The surface this nanobody covers is a patch of helices and loops, mixing greasy and charged side chains, on a VapC family toxin from a type II toxin-antitoxin system of an Omnitrophica bacterium. All structures and binding effects here are computed from predicted complexes, not measured.

The target, possibly one domain of the protein: MGIFEMNGYLLDTHIRIWYLYGSDRITEQTKTIMESTSSDCWISPISVREIGVLTMKGKITLESDLRDWVERTLSILPLRIAPLNLEISIRSCEIDLATGDPADHIILATAEVLDLHLITADQALLEQKYVKALF

The starting nanobody: QVQLQESGGGLVQAGGSLRLSCAASGTTIGSSIMGWYRQAPGKQREWVAGISSSGRTGYADFVKGRFTISRDNAKNTVFLQMNSLKPEDTAVYYCNRLRLYVNDRSVPWGKGTQVTVSS

This is the structural model for those sequences.
Amino acid sequence: MGIFEMNGYLLDTHIRIWYLYGSDRITEQTKTIMESTSSDCWISPISVREIGVLTMKGKITLESDLRDWVERTLSILPLRIAPLNLEISIRSCEIDLATGDPADHIILATAEVLDLHLITADQALLEQKYVKALF
Amino acid sequence: QVQLQESGGGLVQAGGSLRLSCAASGTTIGSSIMGWYRQAPGKQREWVAGISSSGRTGYADFVKGRFTISRDNAKNTVFLQMNSLKPEDTAVYYCNRLRLYVNDRSVPWGKGTQVTVSS
């Protein structure tokens, strides 16, 4: 057996949340990918910030403060942490995406720069042509 | 409505063992990530251990291999096996499921089960 190519996937914020919370909104395809030993799953630090903002706005409530919540959930369901570097930051401003949401721009740029597929339920992210996106 | 009941606590000497149980009623918990938490007097509640629906486990650093979380979905129950107990482990222990709470709803906590480790 030679070296196997791992399939790399960047999860958007909602996918991470739905999977962690056992939501029926997550598809069976997405669950299969996330549970496969041949999948290499990533999250952007911007998704962690998005979760924190939702908490600050009262849109969601976490069982603990954000730092504990992140450490705990990564311990149970580890993901690789994508960098938020200069190249990704610049590229996020160059991408033409219908949404004005800065987090979506960063997530898309992260997937493109790292050559990852994007797992998302967001229609704008599913319809863009920069990376393969699926749900 | 889901209800979680913690049991198995007690008084134990340092170096001893206890097995905590978290029994769920009102729905199955097999699809949920479950966790154990503890709160010592005058301290904030802290996470101890967690277990995913597929059986992956995670532990706080202070556990250092002494505790094991497990689940038995047929019994709708989660366990915490606590070995090599130290006086610092004295606390009320709670279980909870990882759930999305929206629109400023607070996280519901049960009564917990007291663990007291004497030196």

Residues are numbered sequentially along each chain, not by an antibody scheme. Each step makes one or more swaps in the binder and is compared with the baseline, the best design so far.

Is L100G, which removes a CDR3 leucine resting against target I17, Y21 and I60, predicted to be a help, a hindrance or neither? Neither, really, and the baseline stays. The binder shifts: G100 hydrogen-bonds to target E63 through its backbone, binder R99 forms a salt bridge with E63, and binder Y101 takes over against I17 and Y21. Hydrogen bonds to target R72 and T61 are lost, so gains and losses may cancel.

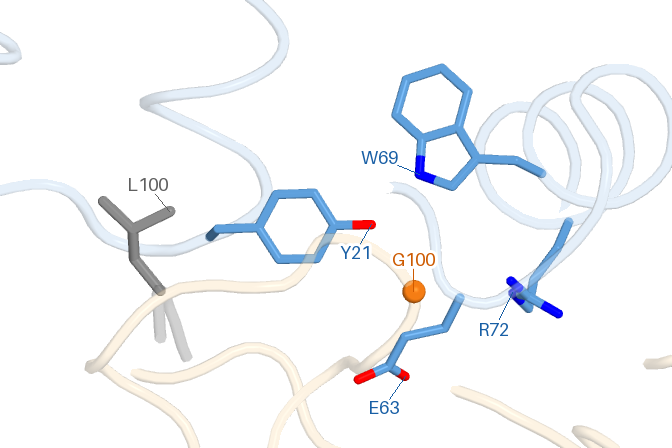
L100G near target Y21, E63, W69 and R72, with the old binder laid onto the new pose, the old side chain gray, the new one orange and target residues blue. Throughout, dashed lines are the polar contacts of just the one model drawn; the text counts only contacts that most of the models share.

Is L100Y, which replaces that same leucine with an aromatic ring, favourable or unfavourable in the model? Unfavourable. No reliable pose emerges. The space by target I17, Y21 and I60 may tolerate losing a side chain more easily than gaining a larger one.

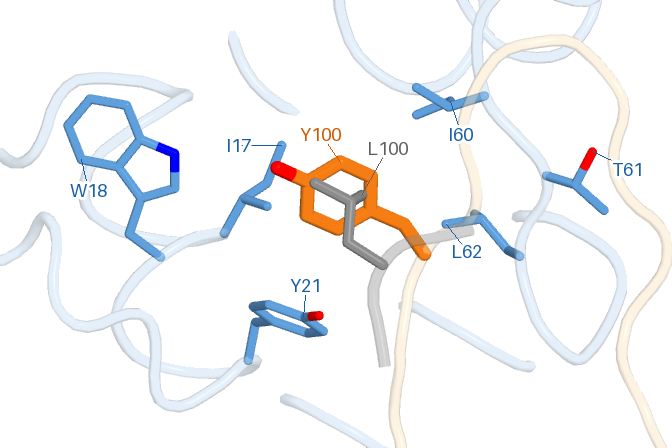
L100Y with target I17, Y21, I60 and L62.

Does I33S, at a CDR1 isoleucine nestled against target L20, I76 and L77, make the predicted association less stable? Yes, much less stable, and the binder has no dependable placement. A small polar serine probably cannot cover this hydrophobic cluster.

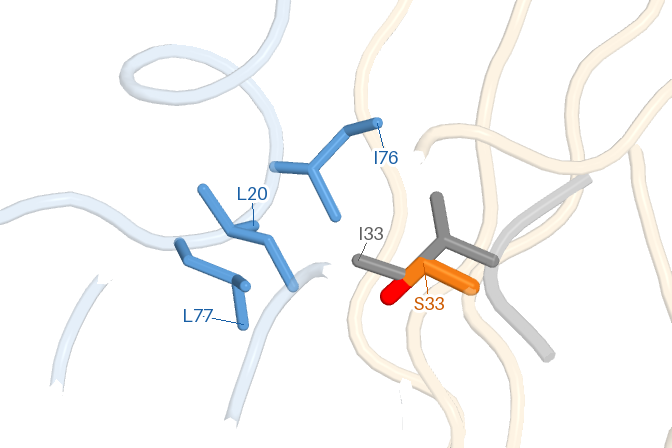
I33S with target L20, I76 and L77.

With S31T, at a CDR1 serine that only grazes target G22, does the modelled binder hold on as well as before? Yes, about as well, so the baseline is unchanged. The threonine makes no consistent target contact, which suggests its extra methyl group has nothing to meet.

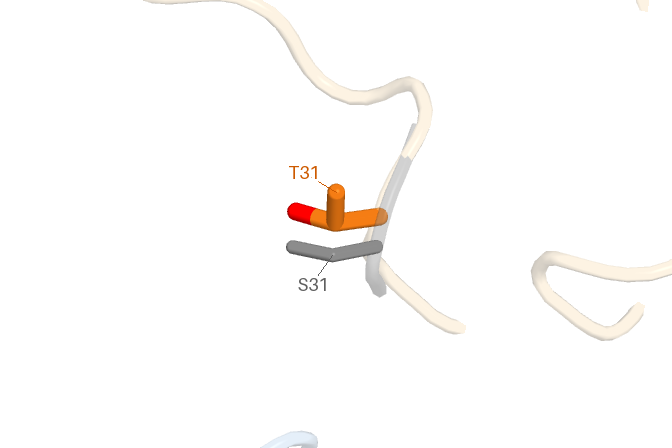
S31T, with no target residue close enough to draw.

Should N103R, at a CDR3 asparagine that brushes target G58 and K59, be considered a predicted gain in binding? No, it loses binding, and the pose becomes uncertain. A positive charge near the target's lysine could be unwelcome, though such light contacts settle little.

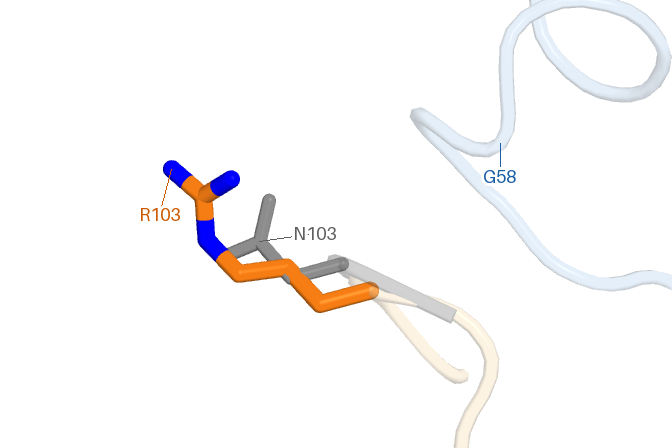
N103R with target G58.

What is the computed verdict on I51Y, T57W, Y59T and L100W together? The first three sit in CDR2, skimming target S75 or I76, while L100 lies against target I17, Y21 and I60. They are a hindrance, and leave no convincing pose. Tryptophan may crowd position 100, as tyrosine seemed to, but no one swap can be blamed.

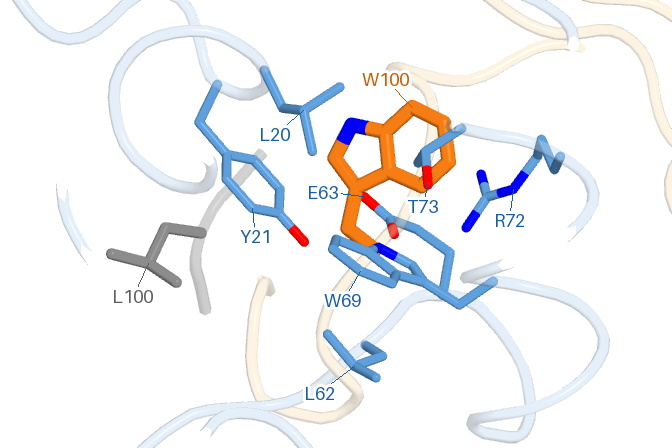
L100W, laid onto the earlier pose, with target L20, Y21, L62 and W69.

Is the set I33E, S52E, R97K and V102S predicted to be favourable? Binder I33 meets target L20, I76 and L77, and S52 meets L77, while R97 lightly contacts target E63 and V102 skirts K59 and I60. The set is strongly unfavourable, and the model cannot place the binder with assurance. Two acids against a hydrophobic patch are a plausible cause, since charges are costly to shield from water, but this step cannot separate the four swaps.

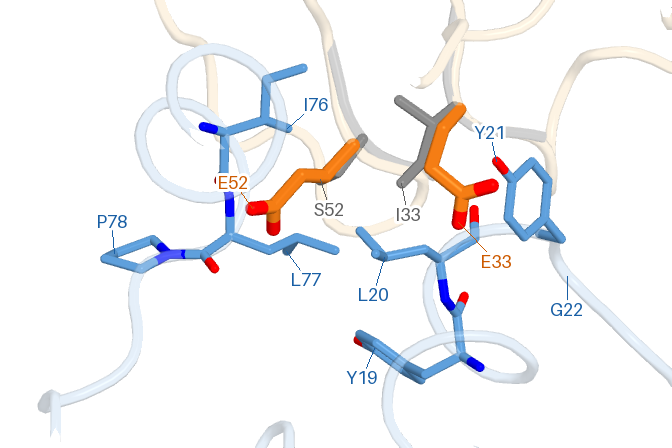
I33E and S52E, laid onto the earlier pose, with target L20, I76 and L77.

Does Y101L, where the binder's backbone hydrogen-bonds to the backbone of target T61, make the modelled association less stable? Yes, and no trustworthy pose remains. Leucine could make the same backbone bond, so the contacts do not explain the loss.

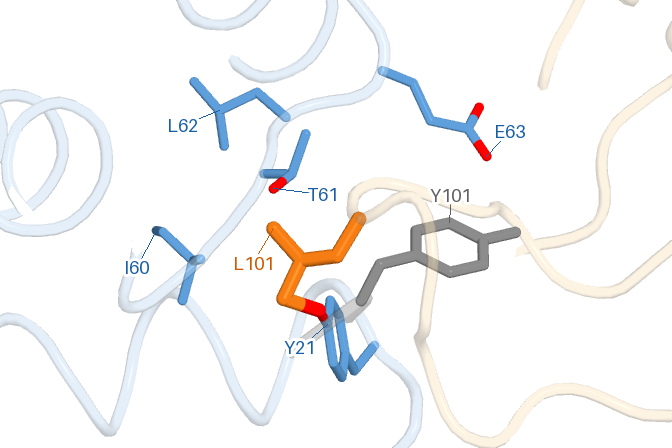
Y101L with target Y21, I60, T61 and L62.

Is a variant with I33V, T57A, V102L and V107I expected to hold on as well as before? Binder I33 covers target L20, I76 and L77, and V107 leans on E63; T57 is just within reach of target S75 and I76, and V102 of K59 and I60. No, it holds on less well, with its placement in doubt. A shorter side chain at 33 might leave the cluster underfilled, but that swap is not tested alone.

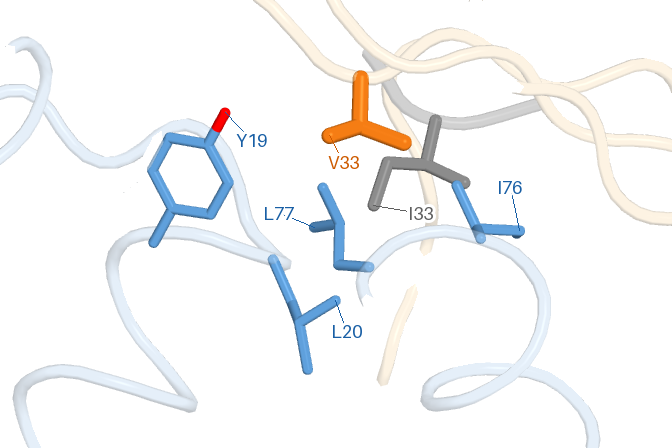
I33V with target L20, I76 and L77.

Does V107I alone, lengthening the CDR3 valine beside target E63, count as a predicted gain in binding? No, it is neutral and is not kept. The isoleucine reaches target T61 as well as E63, apparently to little effect. It is therefore unlikely to explain the previous loss by itself.

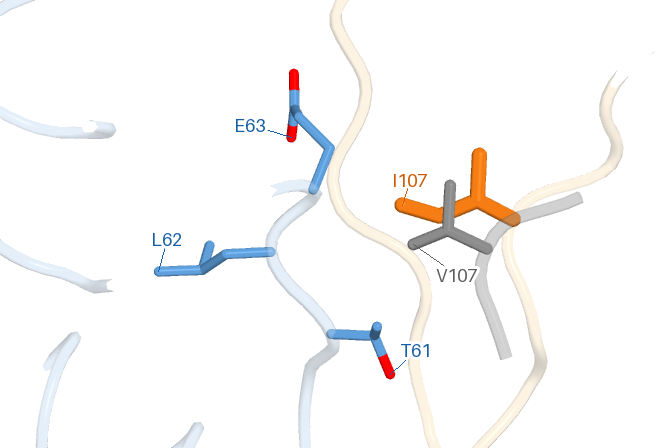
V107I with target T61, L62 and E63.

Does the model find S52E alone, at the CDR2 serine against target L77, a help or a hindrance? A severe hindrance, with no credible pose. A long, charged side chain probably fits badly against the leucine. This swap could be enough to account for the loss in the earlier set that contained it.

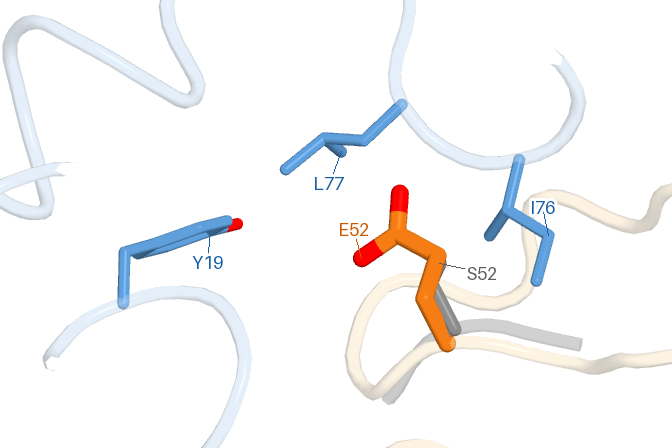
S52E with target Y19, I76 and L77.

Is R105F, at a CDR3 arginine with a backbone hydrogen bond to target T61, computed to be favourable or unfavourable? Unfavourable, and the binder's position is unresolved. Phenylalanine cannot offer arginine's side-chain hydrogen bonds, but the contacts give no clear cause.

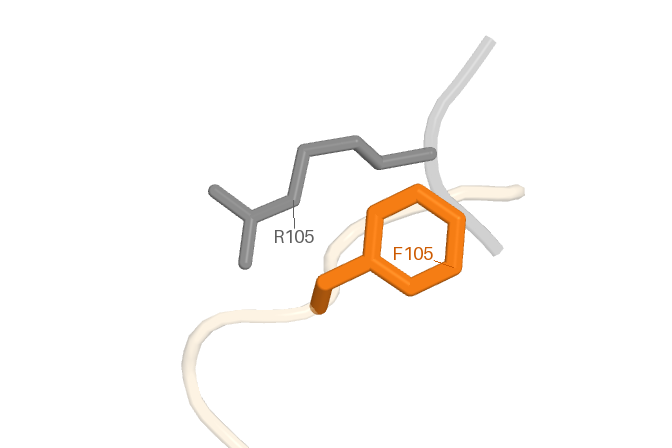
R105F laid onto the earlier pose, with no target residue close enough to draw.

Do S54L, L98V, R99G and V102L together make the predicted association less stable? Binder S54 has no regular partner, L98 lies against target L20, Y21 and E63, R99 has a backbone hydrogen bond to E63, and V102 grazes target K59 and I60. No, the association becomes more stable, and all four enter the baseline.

The pose shifts. In CDR2, L54 settles against target K31 and E35, with a backbone hydrogen bond to E35. Binder S52 and S53 also bond to E35, and R56 meets target L77. In CDR3, V98 now rests on target R72 and I76, G99 lies lightly by L20, E63 and W69, and L102 covers Y21 and I60. The hydrogen bonds from binder Y37 to target R72 and from R105 to T61 disappear, as does L100's contact with target I60. Smaller residues at 98 and 99 may let the binder reseat while the leucines add hydrophobic contact, but the credit belongs to the group.

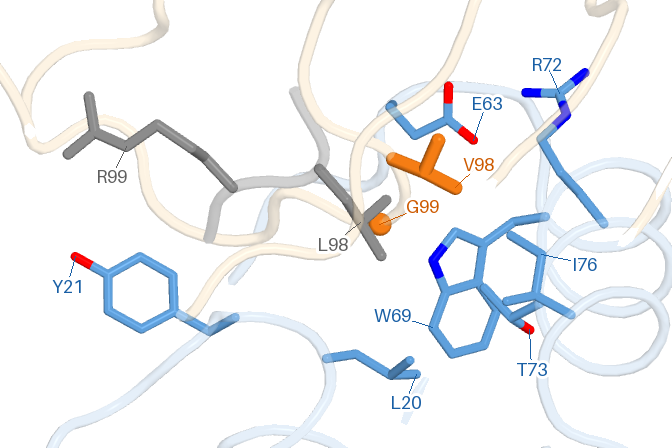
L98V and R99G with target L20, Y21, E63, W69, R72 and I76.

With I33E, G50K, R56P and Y101E, does the modelled binder still hold on as well? Binder I33 now lies against target Y19 and I76, and G50 just reaches I76. R56 bonds to the backbone of target E35 and leans on L77, while Y101 pairs backbones with target T61. No, it holds on far less well, and no clear pose survives. New charges beside hydrophobic residues and a proline unable to donate arginine's hydrogen bond could all contribute.

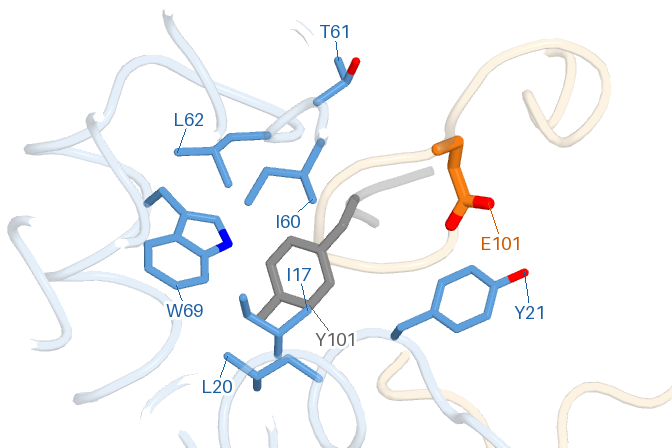
Y101E, laid onto the earlier pose, with target Y21, I60, T61 and L62.

Should S52D, at the serine that now hydrogen-bonds to target E35 and touches L77, be considered a predicted gain in binding? No, it loses binding heavily and has no reliable placement. As with glutamate earlier, a charge beside L77 is probably costly. In this pose, aspartate would also trade a hydrogen-bond donor for an acid facing an acid.

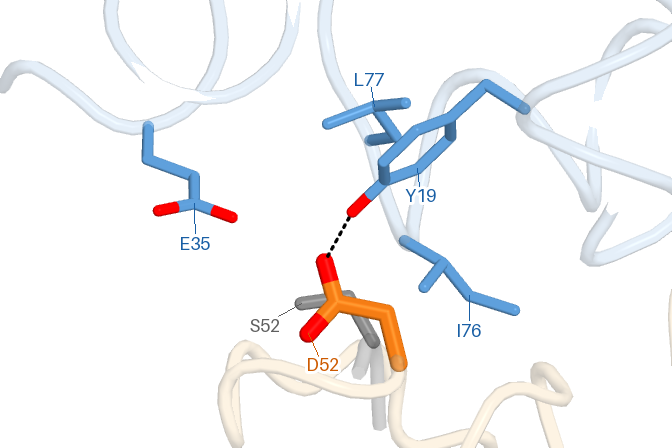
S52D with target Y19, E35, I76 and L77.

What is the computed verdict on V98P, at the CDR3 valine resting on target R72 and I76? A major hindrance, leaving the pose undetermined. Proline restricts the backbone and removes its amide hydrogen, which may distort the start of the loop.

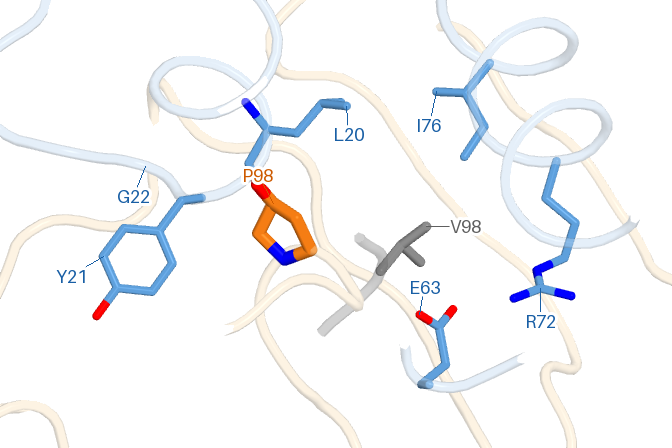
V98P with target L20, Y21, R72 and I76.

Is T57A alone, trimming a CDR2 threonine that skims target S75 and I76, predicted to be favourable or unfavourable? Favourable, and it joins the baseline. Alanine touches the same residues just as lightly, but binder R56 now lies against target E35, and Y59 gains a backbone hydrogen bond to target S75. The smaller side chain may let its neighbours settle closer. The earlier set containing T57A fared worse, but it had other swaps and a different baseline.

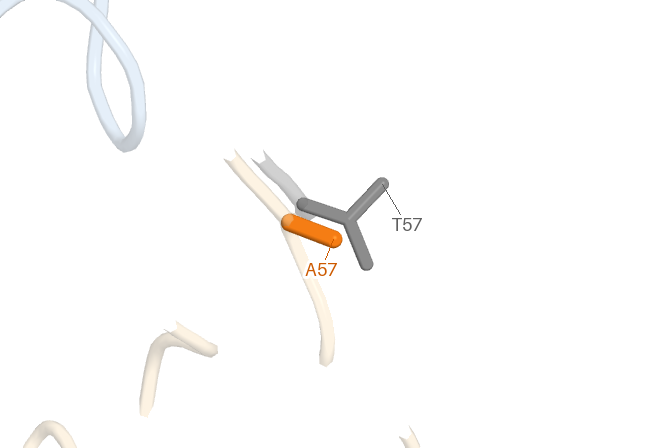
T57A, with no target residue close enough to draw.

Does S32L, at a CDR1 serine with no lasting target contact, make the modelled association less stable? No, it becomes more stable, and the swap is kept. The leucine only brushes target Y21 and G22, while binder R97 gains a hydrogen bond to the backbone of Y21. The benefit may be partly indirect, through the positioning of CDR3.

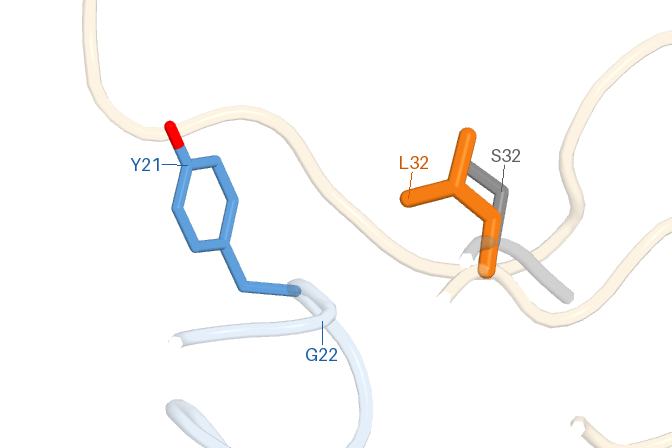
S32L with target Y21 and G22.

The best design overall carries S32L, S54L, T57A, L98V, R99G and V102L. It is predicted to bind far better than the start, though its modelled interface is only moderately certain.

Its sequence: QVQLQESGGGLVQAGGSLRLSCAASGTTIGSLIMGWYRQAPGKQREWVAGISSLGRAGYADFVKGRFTISRDNAKNTVFLQMNSLKPEDTAVYYCNRVGLYLNDRSVPWGKGTQVTVSS

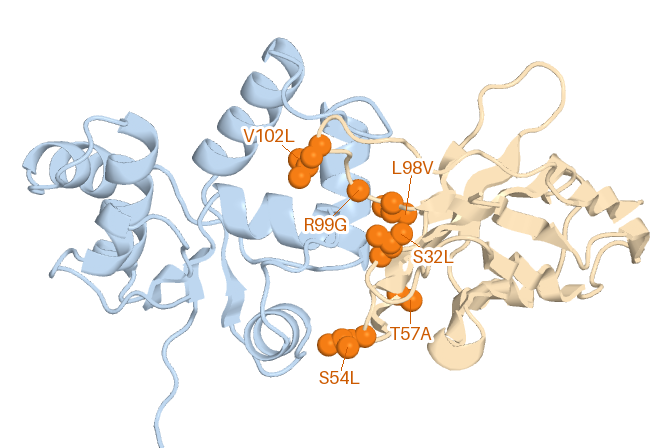
The final complex, with the target pale blue, the binder pale orange and the side chains that differ from the start as orange spheres.

What, then, does this target want from a binder? The predictions favor hydrophobic cover in two places. Around target L20, I76 and R72, binder I33, W47 and V98 supply it. Around target I17, Y21, I60, L62 and W69, it comes from leucines at 100 and 102, although glycine at 100 is tolerated in the starting design.

They also favor neutral hydrogen-bond donors facing target E35, as in binder S52 and S53, flanked by L54 and R56. Binder Y101 pairs backbones with target T61, R97 and D104 bond to target Y21, and G99 and Y59 make backbone bonds to target W69 and S75. At the edges, a small residue at 57 and leucine at 32 are preferred.

The predictions argue most strongly against serine at 33, an acid at 52 and proline at 98. They also disfavor tyrosine at 100, leucine at 101, arginine at 103 and phenylalanine at 105, each tested only in the starting design.